Interviewer: The target is ORF16 from Nitrosopumilaceae spindle-shaped virus, or possibly one domain of it, and the binder is a nanobody.

Target sequence: MTYFETLLNEVSTGHFNANYKLIVICKLSSSPNFTETKENLAIELSQNNKDKPHPYFMTHNTVFDVLSKRLGLVEKIDNSYKLAGKLTPDQVKEIKKACKSKMETMA

Starting nanobody: EVQLVESGGGLVQTGDSLRLSCAASGSISSISTMAWFRQAPGKQRELVARVFFYGETEYADFAKVRFTISRDTAKQTVYLQMSSLRPEDTAVYYCAVLDEYYDYWGQGTQVTVSS

Computed backbone of the complex, before any changes:
């Protein structure tokens, strides 16, 4: 499974214990160069994330460590995070479409 | 339940090559990362290399030149090809599968590099 296919699947299926993936992926997909500061991502998460904390998650890893070190969905660059893989313009369009659709059904 | 079965460790000489293998015996998450860690006596466990679900890899600095991680997704198996082994590579090598919430660890395999 490619990076694009996995990213689209995570956005589209909505992991109900992991809305943070949806929120971060969708924020980055609309950010310049698919990059956003940790601070702005944290604000986005605090405003939109309705996940129930998984007990193991809360004691072992931050959201950003999970997304970067464990899953490889994002890449850490200094104080910012970026979508880790390469996406074509058409693939970005599909991710944005899935993000818009999913966020509307969660609202 | 995921169980990891390791093979390939042993006693070798400086300059030798060794290939470690690790297979998962249950279904692992499609977005999991497979990795190798090592722990030398008196030291903390440290990452050697990891391979993400889409095939890209990351290596510790000491491993970048001499070690190669690879993954067979169909077999749920991760490999570590180690070449130009040195006594400093002596450690217990652990296979790991990391998904969103859980770590799965092998029991470890000893690699000993004599001078």
């Amino acid at each position: 499974m490619t990076y694009f296919e996995t990213l689209l699947n995570e956005v589209s299926t909505g992991h109900f214990n992991a809305n943070y993936k949806l929120i971060v992926i969708c924020k980055l997909s609309s950010s310049p160069n698919f990059t956003e500061t940790k601070e702005n991502l944290a604000i986005e998460l605090s405003q939109n994330n309705k996940d129930k904390p998984h007990p193991y998650f809360m004691t072992h890893n931050t959201v950003f460590d999970v997304l970067s070190k464990r899953l490889g969905l994002v890449e850490k660059i200094d104080n910012s995070y970026k979508l880790a893989g390469k996406l074509t313009p058409d693939q970005v369009k599909e991710i944005k479409k899935a993000c818009k659709s999913k966020m509307e059904t969660m609202a | 339940e995921v169980q990891l079965v390791e093979s390939g460790g042993g006693l070798v000489q400086t300059g030798d090559s060794l290939r470690l293998s690790c297979a998962a015996s249950g279904s692992i998450s499609s977005i999991s990362t497979m990795a190798w860690f090592r722990q030398a006596p008196g030291k903390q466990r440290e990452l050697v290399a990891r391979v993400f679900f889409y095939g890209e890899t990351e290596y510790a600095d000491f491993a970048k030149v001499r070690f190669t991680i690879s993954r067979d997704t169909a077999k749920q198996t991760v490999y570590l090809q180690m070449s130009s082994l040195r006594p400093e590579d002596t450690a217990v090598y652990y296979c790991a599968v990391l998904d969103e919430y859980y770590d799965y660890w092998g029991q470890g395999t000893q690699v000993t590099v004599s001078s």

Where is the site?

Designer: It is largely helical, including target Tyr3, Thr6, Tyr20, Lys21 and Lys69 to Leu71, with loops supplying His54, Phe57, Gly72 and Leu73. Numbering is sequential along each chain, not by an antibody scheme. Every structure and binding outcome here is computed, not measured. Each design is compared with the baseline, the best so far.

Interviewer: Binder Phe52, in CDR2, rests against target Leu71 and Gly72. What is the impact of p.Phe52Tyr?

Designer: Predicted binding strength decreases, and the model finds no reliable pose. The added hydroxyl may be hard to accommodate against this nonpolar patch. The starting design remains the baseline.

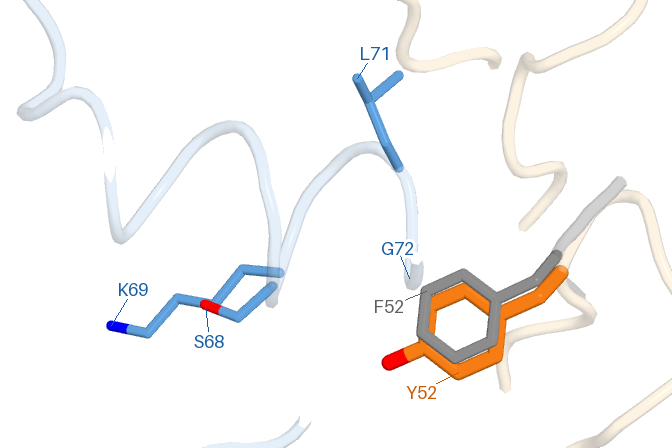
The p.Phe52Tyr substitution near target Leu71 and Gly72, with the old side chain gray, the new one orange and target residues blue. Throughout, dashed lines are the polar contacts of just the one model drawn; the text goes by what most predictions agree on, which may be fewer bonds.

Interviewer: Binder Ile31 in CDR1 contacts target Thr6 and Leu71, Tyr54 in CDR2 meets target Tyr3 and hydrogen-bonds to the Gly72 backbone, and Asp103 in CDR3 forms a salt bridge with target Arg70. Do p.Ile31Val, p.Tyr54Lys and p.Asp103Asn together enhance binding?

Designer: No, they sharply reduce predicted binding and leave the pose uncertain. Nonpolar bulk, an aromatic ring and a negative charge go at once, so I can't single out a cause.

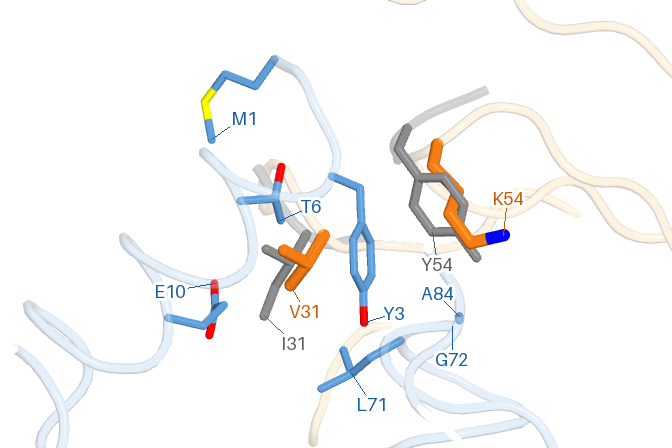
The p.Tyr54Lys and p.Ile31Val substitutions with target Tyr3, Thr6, Leu71 and Gly72.

Interviewer: Binder Thr33, in CDR1, hydrogen-bonds to the backbone of target Arg70. True or false: p.Thr33Ala would outperform the baseline.

Designer: False, it is predicted to underperform badly, with no dependable placement. Alanine has no hydroxyl to make that bond, which is probably part of the cost.

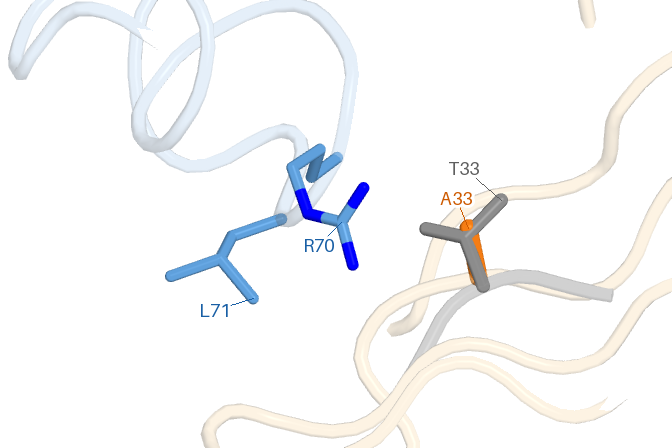
The p.Thr33Ala variant laid onto the earlier pose, beside target Arg70 and Leu71.

Interviewer: Binder Ser29 in CDR1 has no steady contact. In CDR3, Leu98 grazes target Arg70 and the Tyr102 backbone hydrogen-bonds to it. Do p.Ser29Gln, p.Leu98Ile and p.Tyr102Ile together undermine the baseline?

Designer: No, they build on it in the prediction, and this becomes the baseline. Binder Ile98 packs against target Arg70, Ile102 keeps the backbone bond, and Glu100 gains one to the same arginine. Gln29 still makes no lasting contact. CDR3 may fit better around the arginine, though no substitution earns the credit alone.

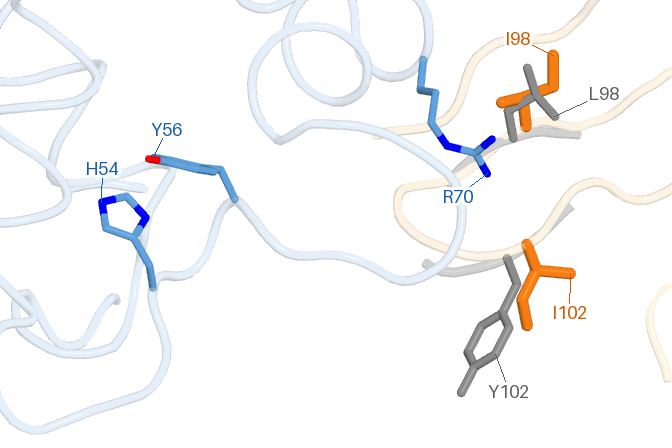
The p.Tyr102Ile and p.Leu98Ile substitutions with target His54, Tyr56 and Arg70.

Interviewer: Binder Phe53, in CDR2, now lies against target Thr6 and Leu73. Is p.Phe53Leu a good idea or a bad one?

Designer: Bad idea; predicted binding drops steeply and no convincing pose emerges. Leucine is still hydrophobic, so the ring's size and flat face seem to matter.

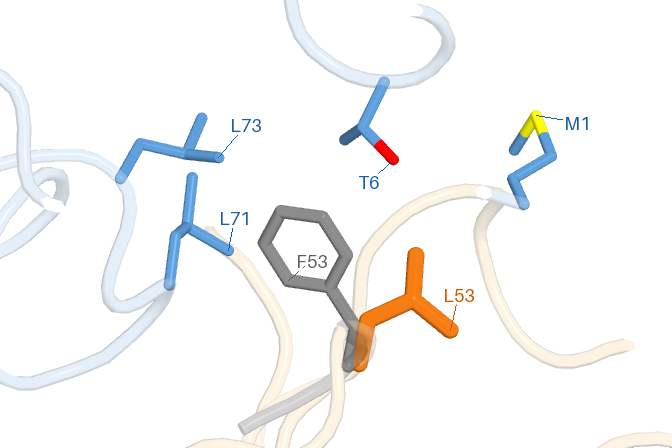
The p.Phe53Leu substitution with target Met1, Thr6, Leu71 and Leu73.

Interviewer: Back to binder Thr33 and its bond to the target Arg70 backbone. What does p.Thr33Val do?

Designer: Computed binding strength falls a long way, and the pose is unreliable. Valine has nearly threonine's shape, with a methyl replacing the hydroxyl, so shape alone appears insufficient.

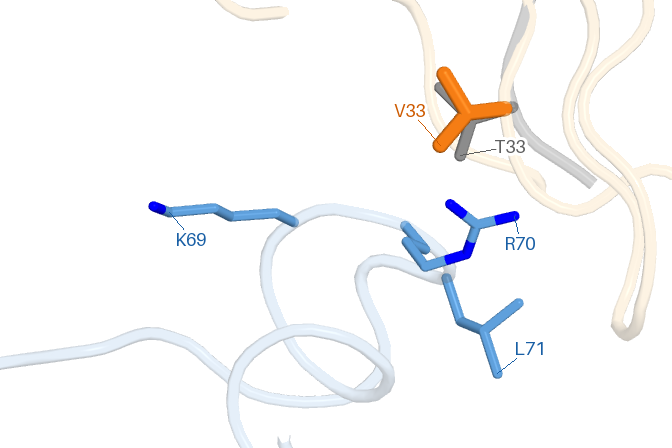
The p.Thr33Val variant laid onto the earlier pose, near target Lys69, Arg70 and Leu71.

Interviewer: Binder Phe52 still covers target Leu71 and Gly72. Does p.Phe52Ile enhance binding?

Designer: No, it greatly reduces modelled binding. Ile52 touches target Gly72 but no longer Leu71, and binder Tyr54 loses its hydrogen bond to the Gly72 backbone. Glycine leaves backbone exposed, and a flat ring probably covers that better than a branched chain.

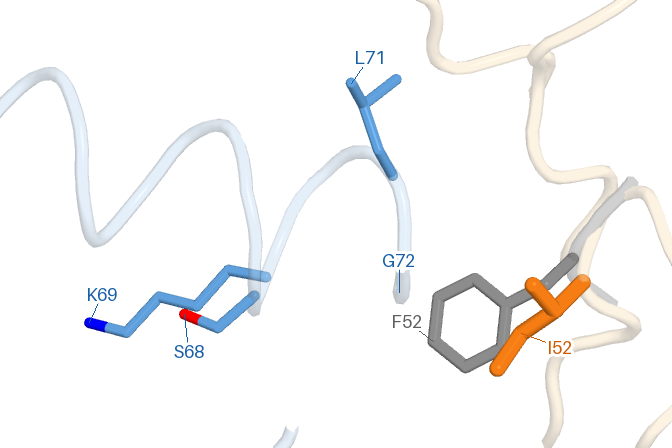
The p.Phe52Ile substitution with target Ser68, Lys69, Leu71 and Gly72.

Interviewer: Take that same Phe52 along with binder Ile98, which leans on target Arg70. True or false: p.Phe52Leu with p.Ile98Leu would beat the baseline.

Designer: False, the pair is expected to fall far short. Leu98 still packs against target Arg70, while Leu52 keeps Gly72 and loses Leu71. That echoes isoleucine at 52, so I suspect the missing ring, though the substitutions aren't separated.

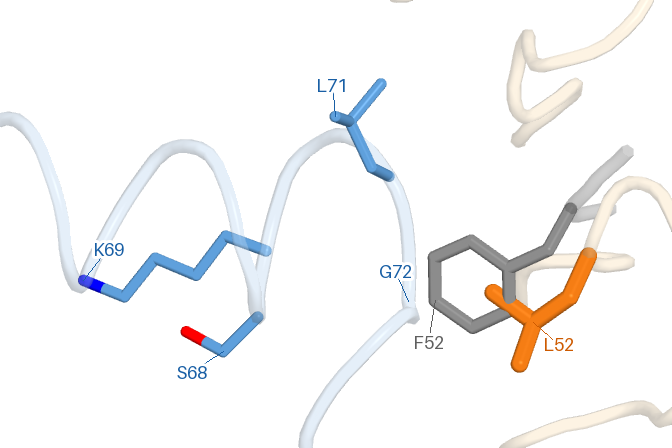
The p.Phe52Leu substitution with target Ser68, Lys69, Leu71 and Gly72.

Interviewer: Does p.Thr33Trp, replacing the binder threonine bonded to the target Arg70 backbone, undermine the baseline?

Designer: Yes, severely, by prediction, and the model can't place the binder with confidence. Tryptophan is probably too bulky for a position so close to the target's main chain.

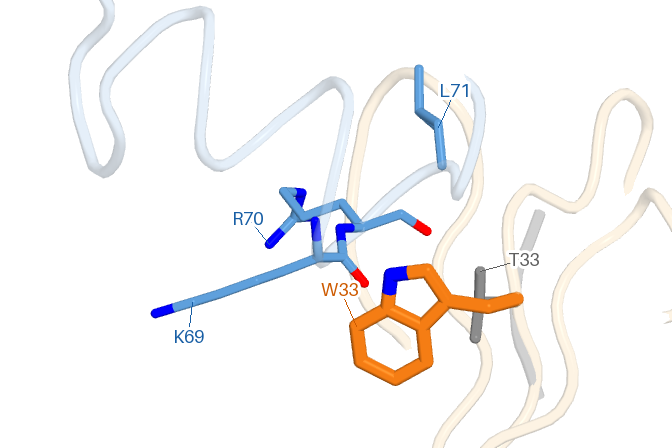
The p.Thr33Trp variant laid onto the earlier pose, near target Lys69, Arg70 and Leu71.

Interviewer: Binder Phe52 contacts target Leu71 and Gly72, Tyr101 in CDR3 now just brushes target Arg70, and Asp103 pairs with that arginine's charge. Are p.Phe52Arg, p.Tyr101Phe and p.Asp103Trp together a good idea?

Designer: Bad idea; expected binding plunges, with no trustworthy pose. Putting a charge on the nonpolar patch and removing the salt bridge could each hurt, but their shares are unknown.

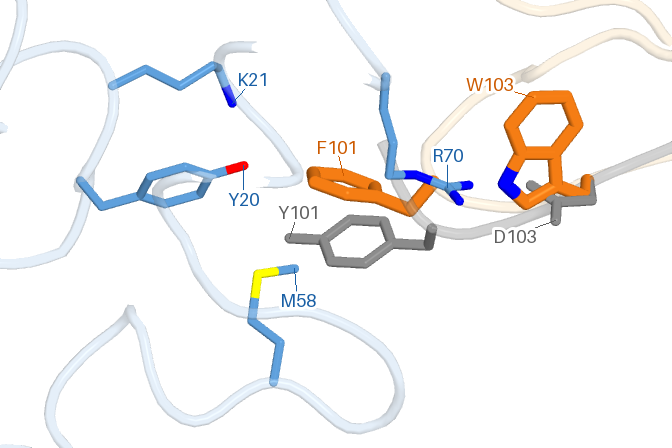
The p.Tyr101Phe and p.Asp103Trp substitutions laid onto the earlier pose, with target Tyr20, Lys21, Met58 and Arg70.

Interviewer: Binder Ile98 packs against target Arg70. Binder Glu100 touches and hydrogen-bonds to target Tyr20, forms a salt bridge with Lys21, and bonds through its backbone to Arg70. What is the impact of p.Ile98Trp with p.Glu100Phe?

Designer: Predicted binding strength increases, and both enter the baseline. Trp98 lies against target Arg70 and hydrogen-bonds to its backbone. Phe100 trades the polar bonds for packing with target Tyr20, Lys21, Val63, Val66, Leu67 and Leu71. Binder Ile31 reaches target Lys21 and binder Phe53 reaches target Leu7, though Ile102 loses its backbone bond. The indole, offering both a broad face and a donor, plausibly suits the arginine, but this design can't apportion the gain.

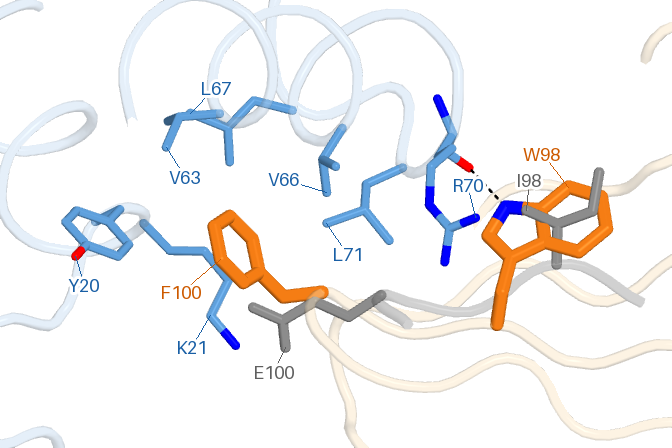
The p.Glu100Phe and p.Ile98Trp substitutions with target Tyr20, Lys21, Val66, Leu67, Arg70 and Leu71.

Interviewer: Binder Ile102 now makes only glancing contact with target Arg70. Does p.Ile102Arg enhance binding?

Designer: No, computed binding is much weaker and the pose is in doubt. So slight a contact doesn't explain that, though repulsion between the arginines might.

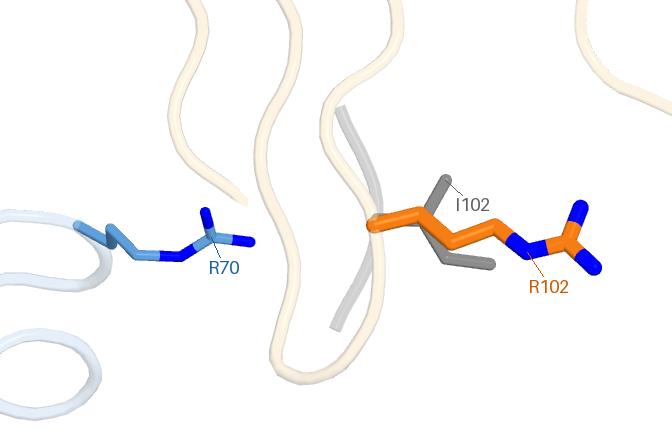
The p.Ile102Arg substitution beside target Arg70.

Interviewer: Binder Thr33 still bonds to the target Arg70 backbone. True or false: p.Thr33Ser would outperform the baseline.

Designer: False, it trails far behind in the prediction, without a credible pose. Serine keeps a hydroxyl but lacks the methyl. Taken with alanine, valine and tryptophan, this suggests the position needs both the hydroxyl and the compact branch that may orient it.

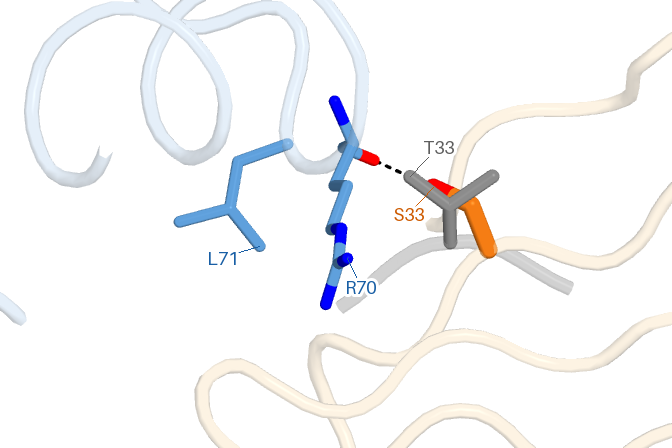
The p.Thr33Ser substitution with target Arg70 and Leu71.

Interviewer: Binder Glu56, in CDR2, has no consistent contact with the target. Does p.Glu56Lys undermine the baseline?

Designer: No, it improves predicted binding and is carried forward. Lys56 lightly touches target Glu75, on a strand. Reversing the charge probably turns repulsion into attraction, which can act without tight packing.

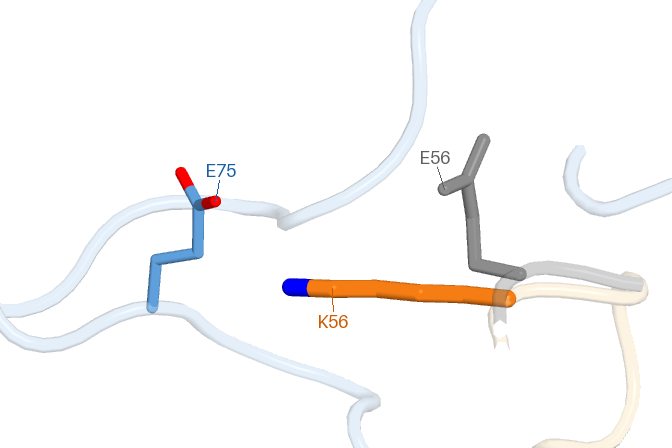
The p.Glu56Lys substitution beside target Glu75.

Interviewer: Binder Phe100 currently sits against target Tyr20, Val66, Leu67 and Leu71. Good idea or bad idea: p.Phe100Asp?

Designer: Good idea, predicted affinity rises, and this is the new baseline. Asp100 touches and hydrogen-bonds to target Tyr20, forms a salt bridge with Lys21, and bonds through its backbone to Arg70. Binder Tyr101 gains target His54 and Phe57, while binder Ile31 loses target Leu73 and binder Tyr54 stops packing against Gly72. An acid seems to suit the tyrosine and lysine better than a ring does, which hints that Trp98 drove the earlier gain.

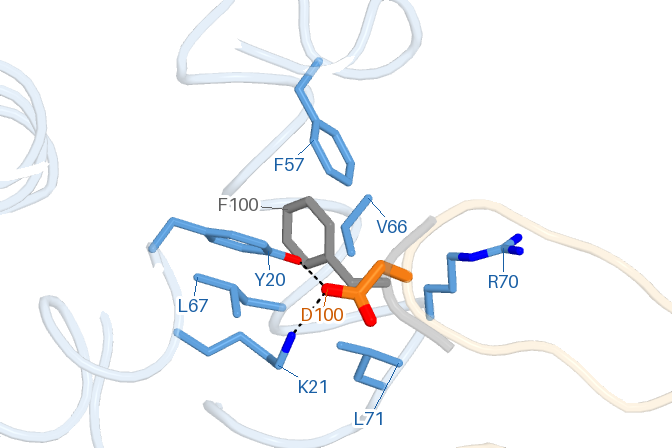
The p.Phe100Asp substitution with target Tyr20, Lys21, Val66, Leu67, Arg70 and Leu71.

Interviewer: Binder Phe53 now spans target Tyr3, Thr6, Leu7 and Leu73. How does p.Phe53Gln affect binding?

Designer: Modelled binding strength decreases heavily. Gln53 keeps only target Thr6. Binder Tyr54 regains packing with target Gly72, but binder Ile31 loses target Lys21 and binder Asp100 loses target Tyr20. As with leucine, losing the ring probably leaves this patch poorly filled.

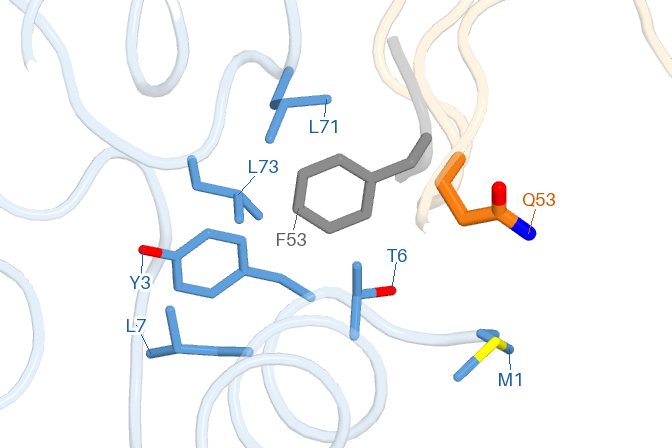
The p.Phe53Gln substitution with target Tyr3, Thr6, Leu7 and Leu73.

Interviewer: Binder Phe52 meets target Leu71 and Gly72, and binder Tyr101 nestles against target His54, Tyr56 and Phe57. Does p.Phe52Leu with p.Tyr101Asp enhance binding?

Designer: No, predicted binding is far weaker, with no secure pose. Aspartate seems a poor partner for an aromatic cluster, but leucine at 52 has already featured in a weaker design, so I can't blame either alone.

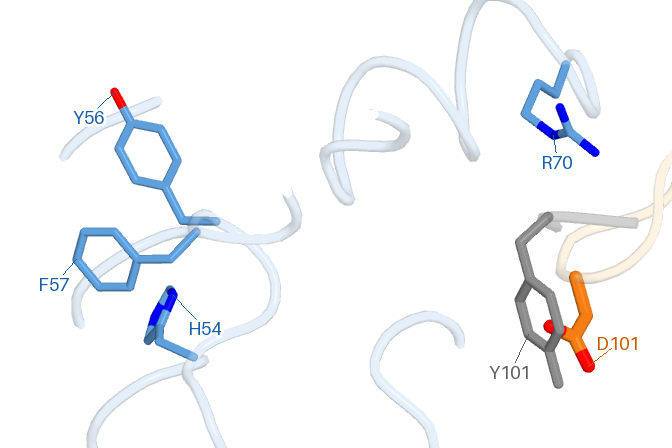
The p.Tyr101Asp substitution with target His54, Tyr56, Phe57 and Arg70.

Interviewer: Take Phe52 again, with binder Tyr54, which touches target Tyr3 and hydrogen-bonds to the Gly72 backbone. True or false: p.Phe52Lys with p.Tyr54Arg would outperform the baseline.

Designer: False, it is computed to do far worse, and its placement is uncertain. Flexible, charged chains probably can't replace rings on this largely uncharged surface, though their effects aren't separable.

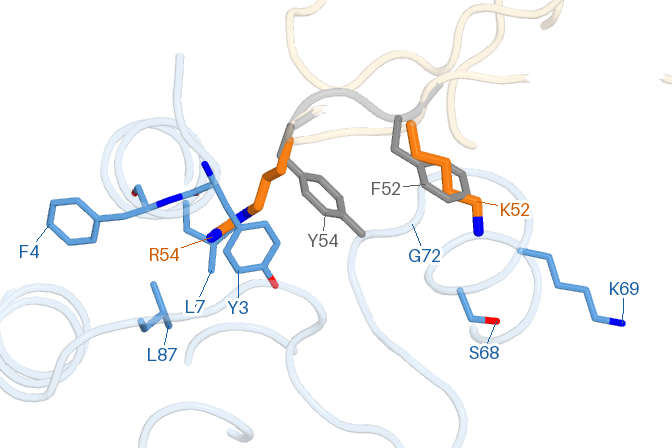
The p.Phe52Lys and p.Tyr54Arg substitutions laid onto the earlier pose, with target Tyr3, Lys69 and Gly72.

Interviewer: Binder Tyr54 has those same contacts with target Tyr3 and Gly72. Does p.Tyr54Phe undermine the baseline?

Designer: Yes, predicted binding suffers greatly, and the pose shifts. Phe54 packs against target Thr2, Tyr3, Thr6, Gly72 and Leu73, but the hydrogen bond is gone. Binder Phe53 trades target Tyr3 and Leu73 for Met1, binder Ile31 loses target Lys21, and binder Asp100 and Tyr101 pick up target Val66. The hydroxyl probably holds CDR2 in register, and extra packing doesn't compensate.

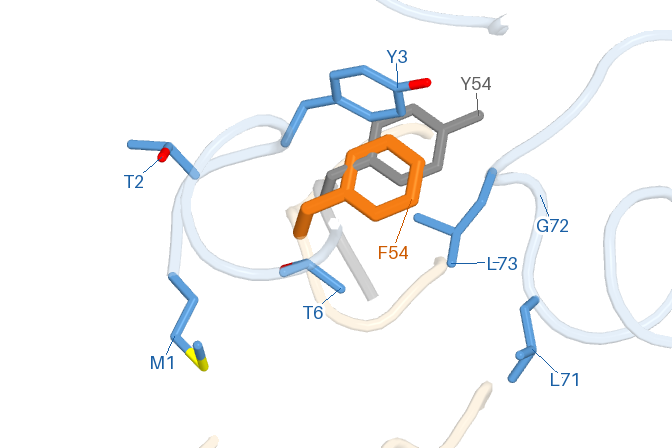
The p.Tyr54Phe substitution with target Thr2, Tyr3, Thr6, Gly72 and Leu73.

Interviewer: Which design comes out best overall?

Designer: The one carrying p.Ser29Gln, p.Glu56Lys, p.Leu98Trp, p.Glu100Asp and p.Tyr102Ile relative to the start. Its predicted binding is far better, and its interface is modelled with confidence. In it, binder Lys56 forms a salt bridge with target Glu75, and the Ile102 backbone again bonds to target Arg70.

Final nanobody: EVQLVESGGGLVQTGDSLRLSCAASGSIQSISTMAWFRQAPGKQRELVARVFFYGKTEYADFAKVRFTISRDTAKQTVYLQMSSLRPEDTAVYYCAVWDDYIDYWGQGTQVTVSS

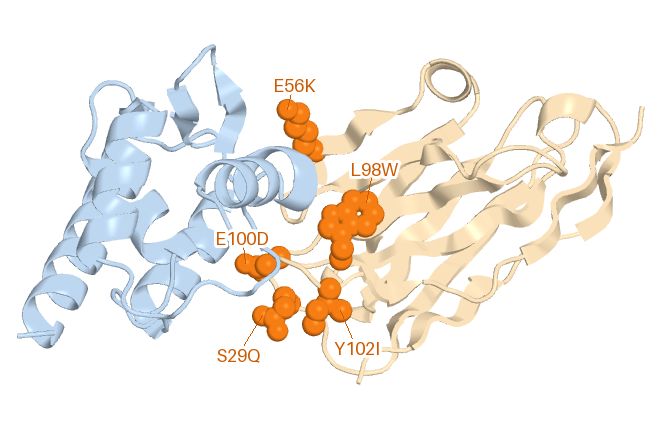
The whole final complex, with the target pale blue, the binder pale orange and side chains differing from the start as orange spheres.

Interviewer: So what does this target want from a binder?

Designer: The predictions favor surrounding target Arg70. Binder Thr33 and Trp98 hydrogen-bond to its backbone, the binder's main chain at 99, 100 and 102 bonds to it, and Asp103 meets its charge. Next door, binder Arg50 bonds to the target Lys69 backbone, though that position goes untested.

They also favor CDR2's rings: Phe52 over target Leu71 and Gly72, Phe53 across target Tyr3, Thr6, Leu7 and Leu73, and Tyr54 with its hydroxyl intact. Charges do best when complementary, with an acid at binder 100 facing target Lys21 and Tyr20, and lysine at binder 56 facing target Glu75. Binder Ile31 and Tyr101 add packing, though neither is tested alone.

They disfavor arginine at binder 102 and every replacement tried at 33, 52, 53 and 54, even ones as conservative as serine for threonine or phenylalanine for tyrosine.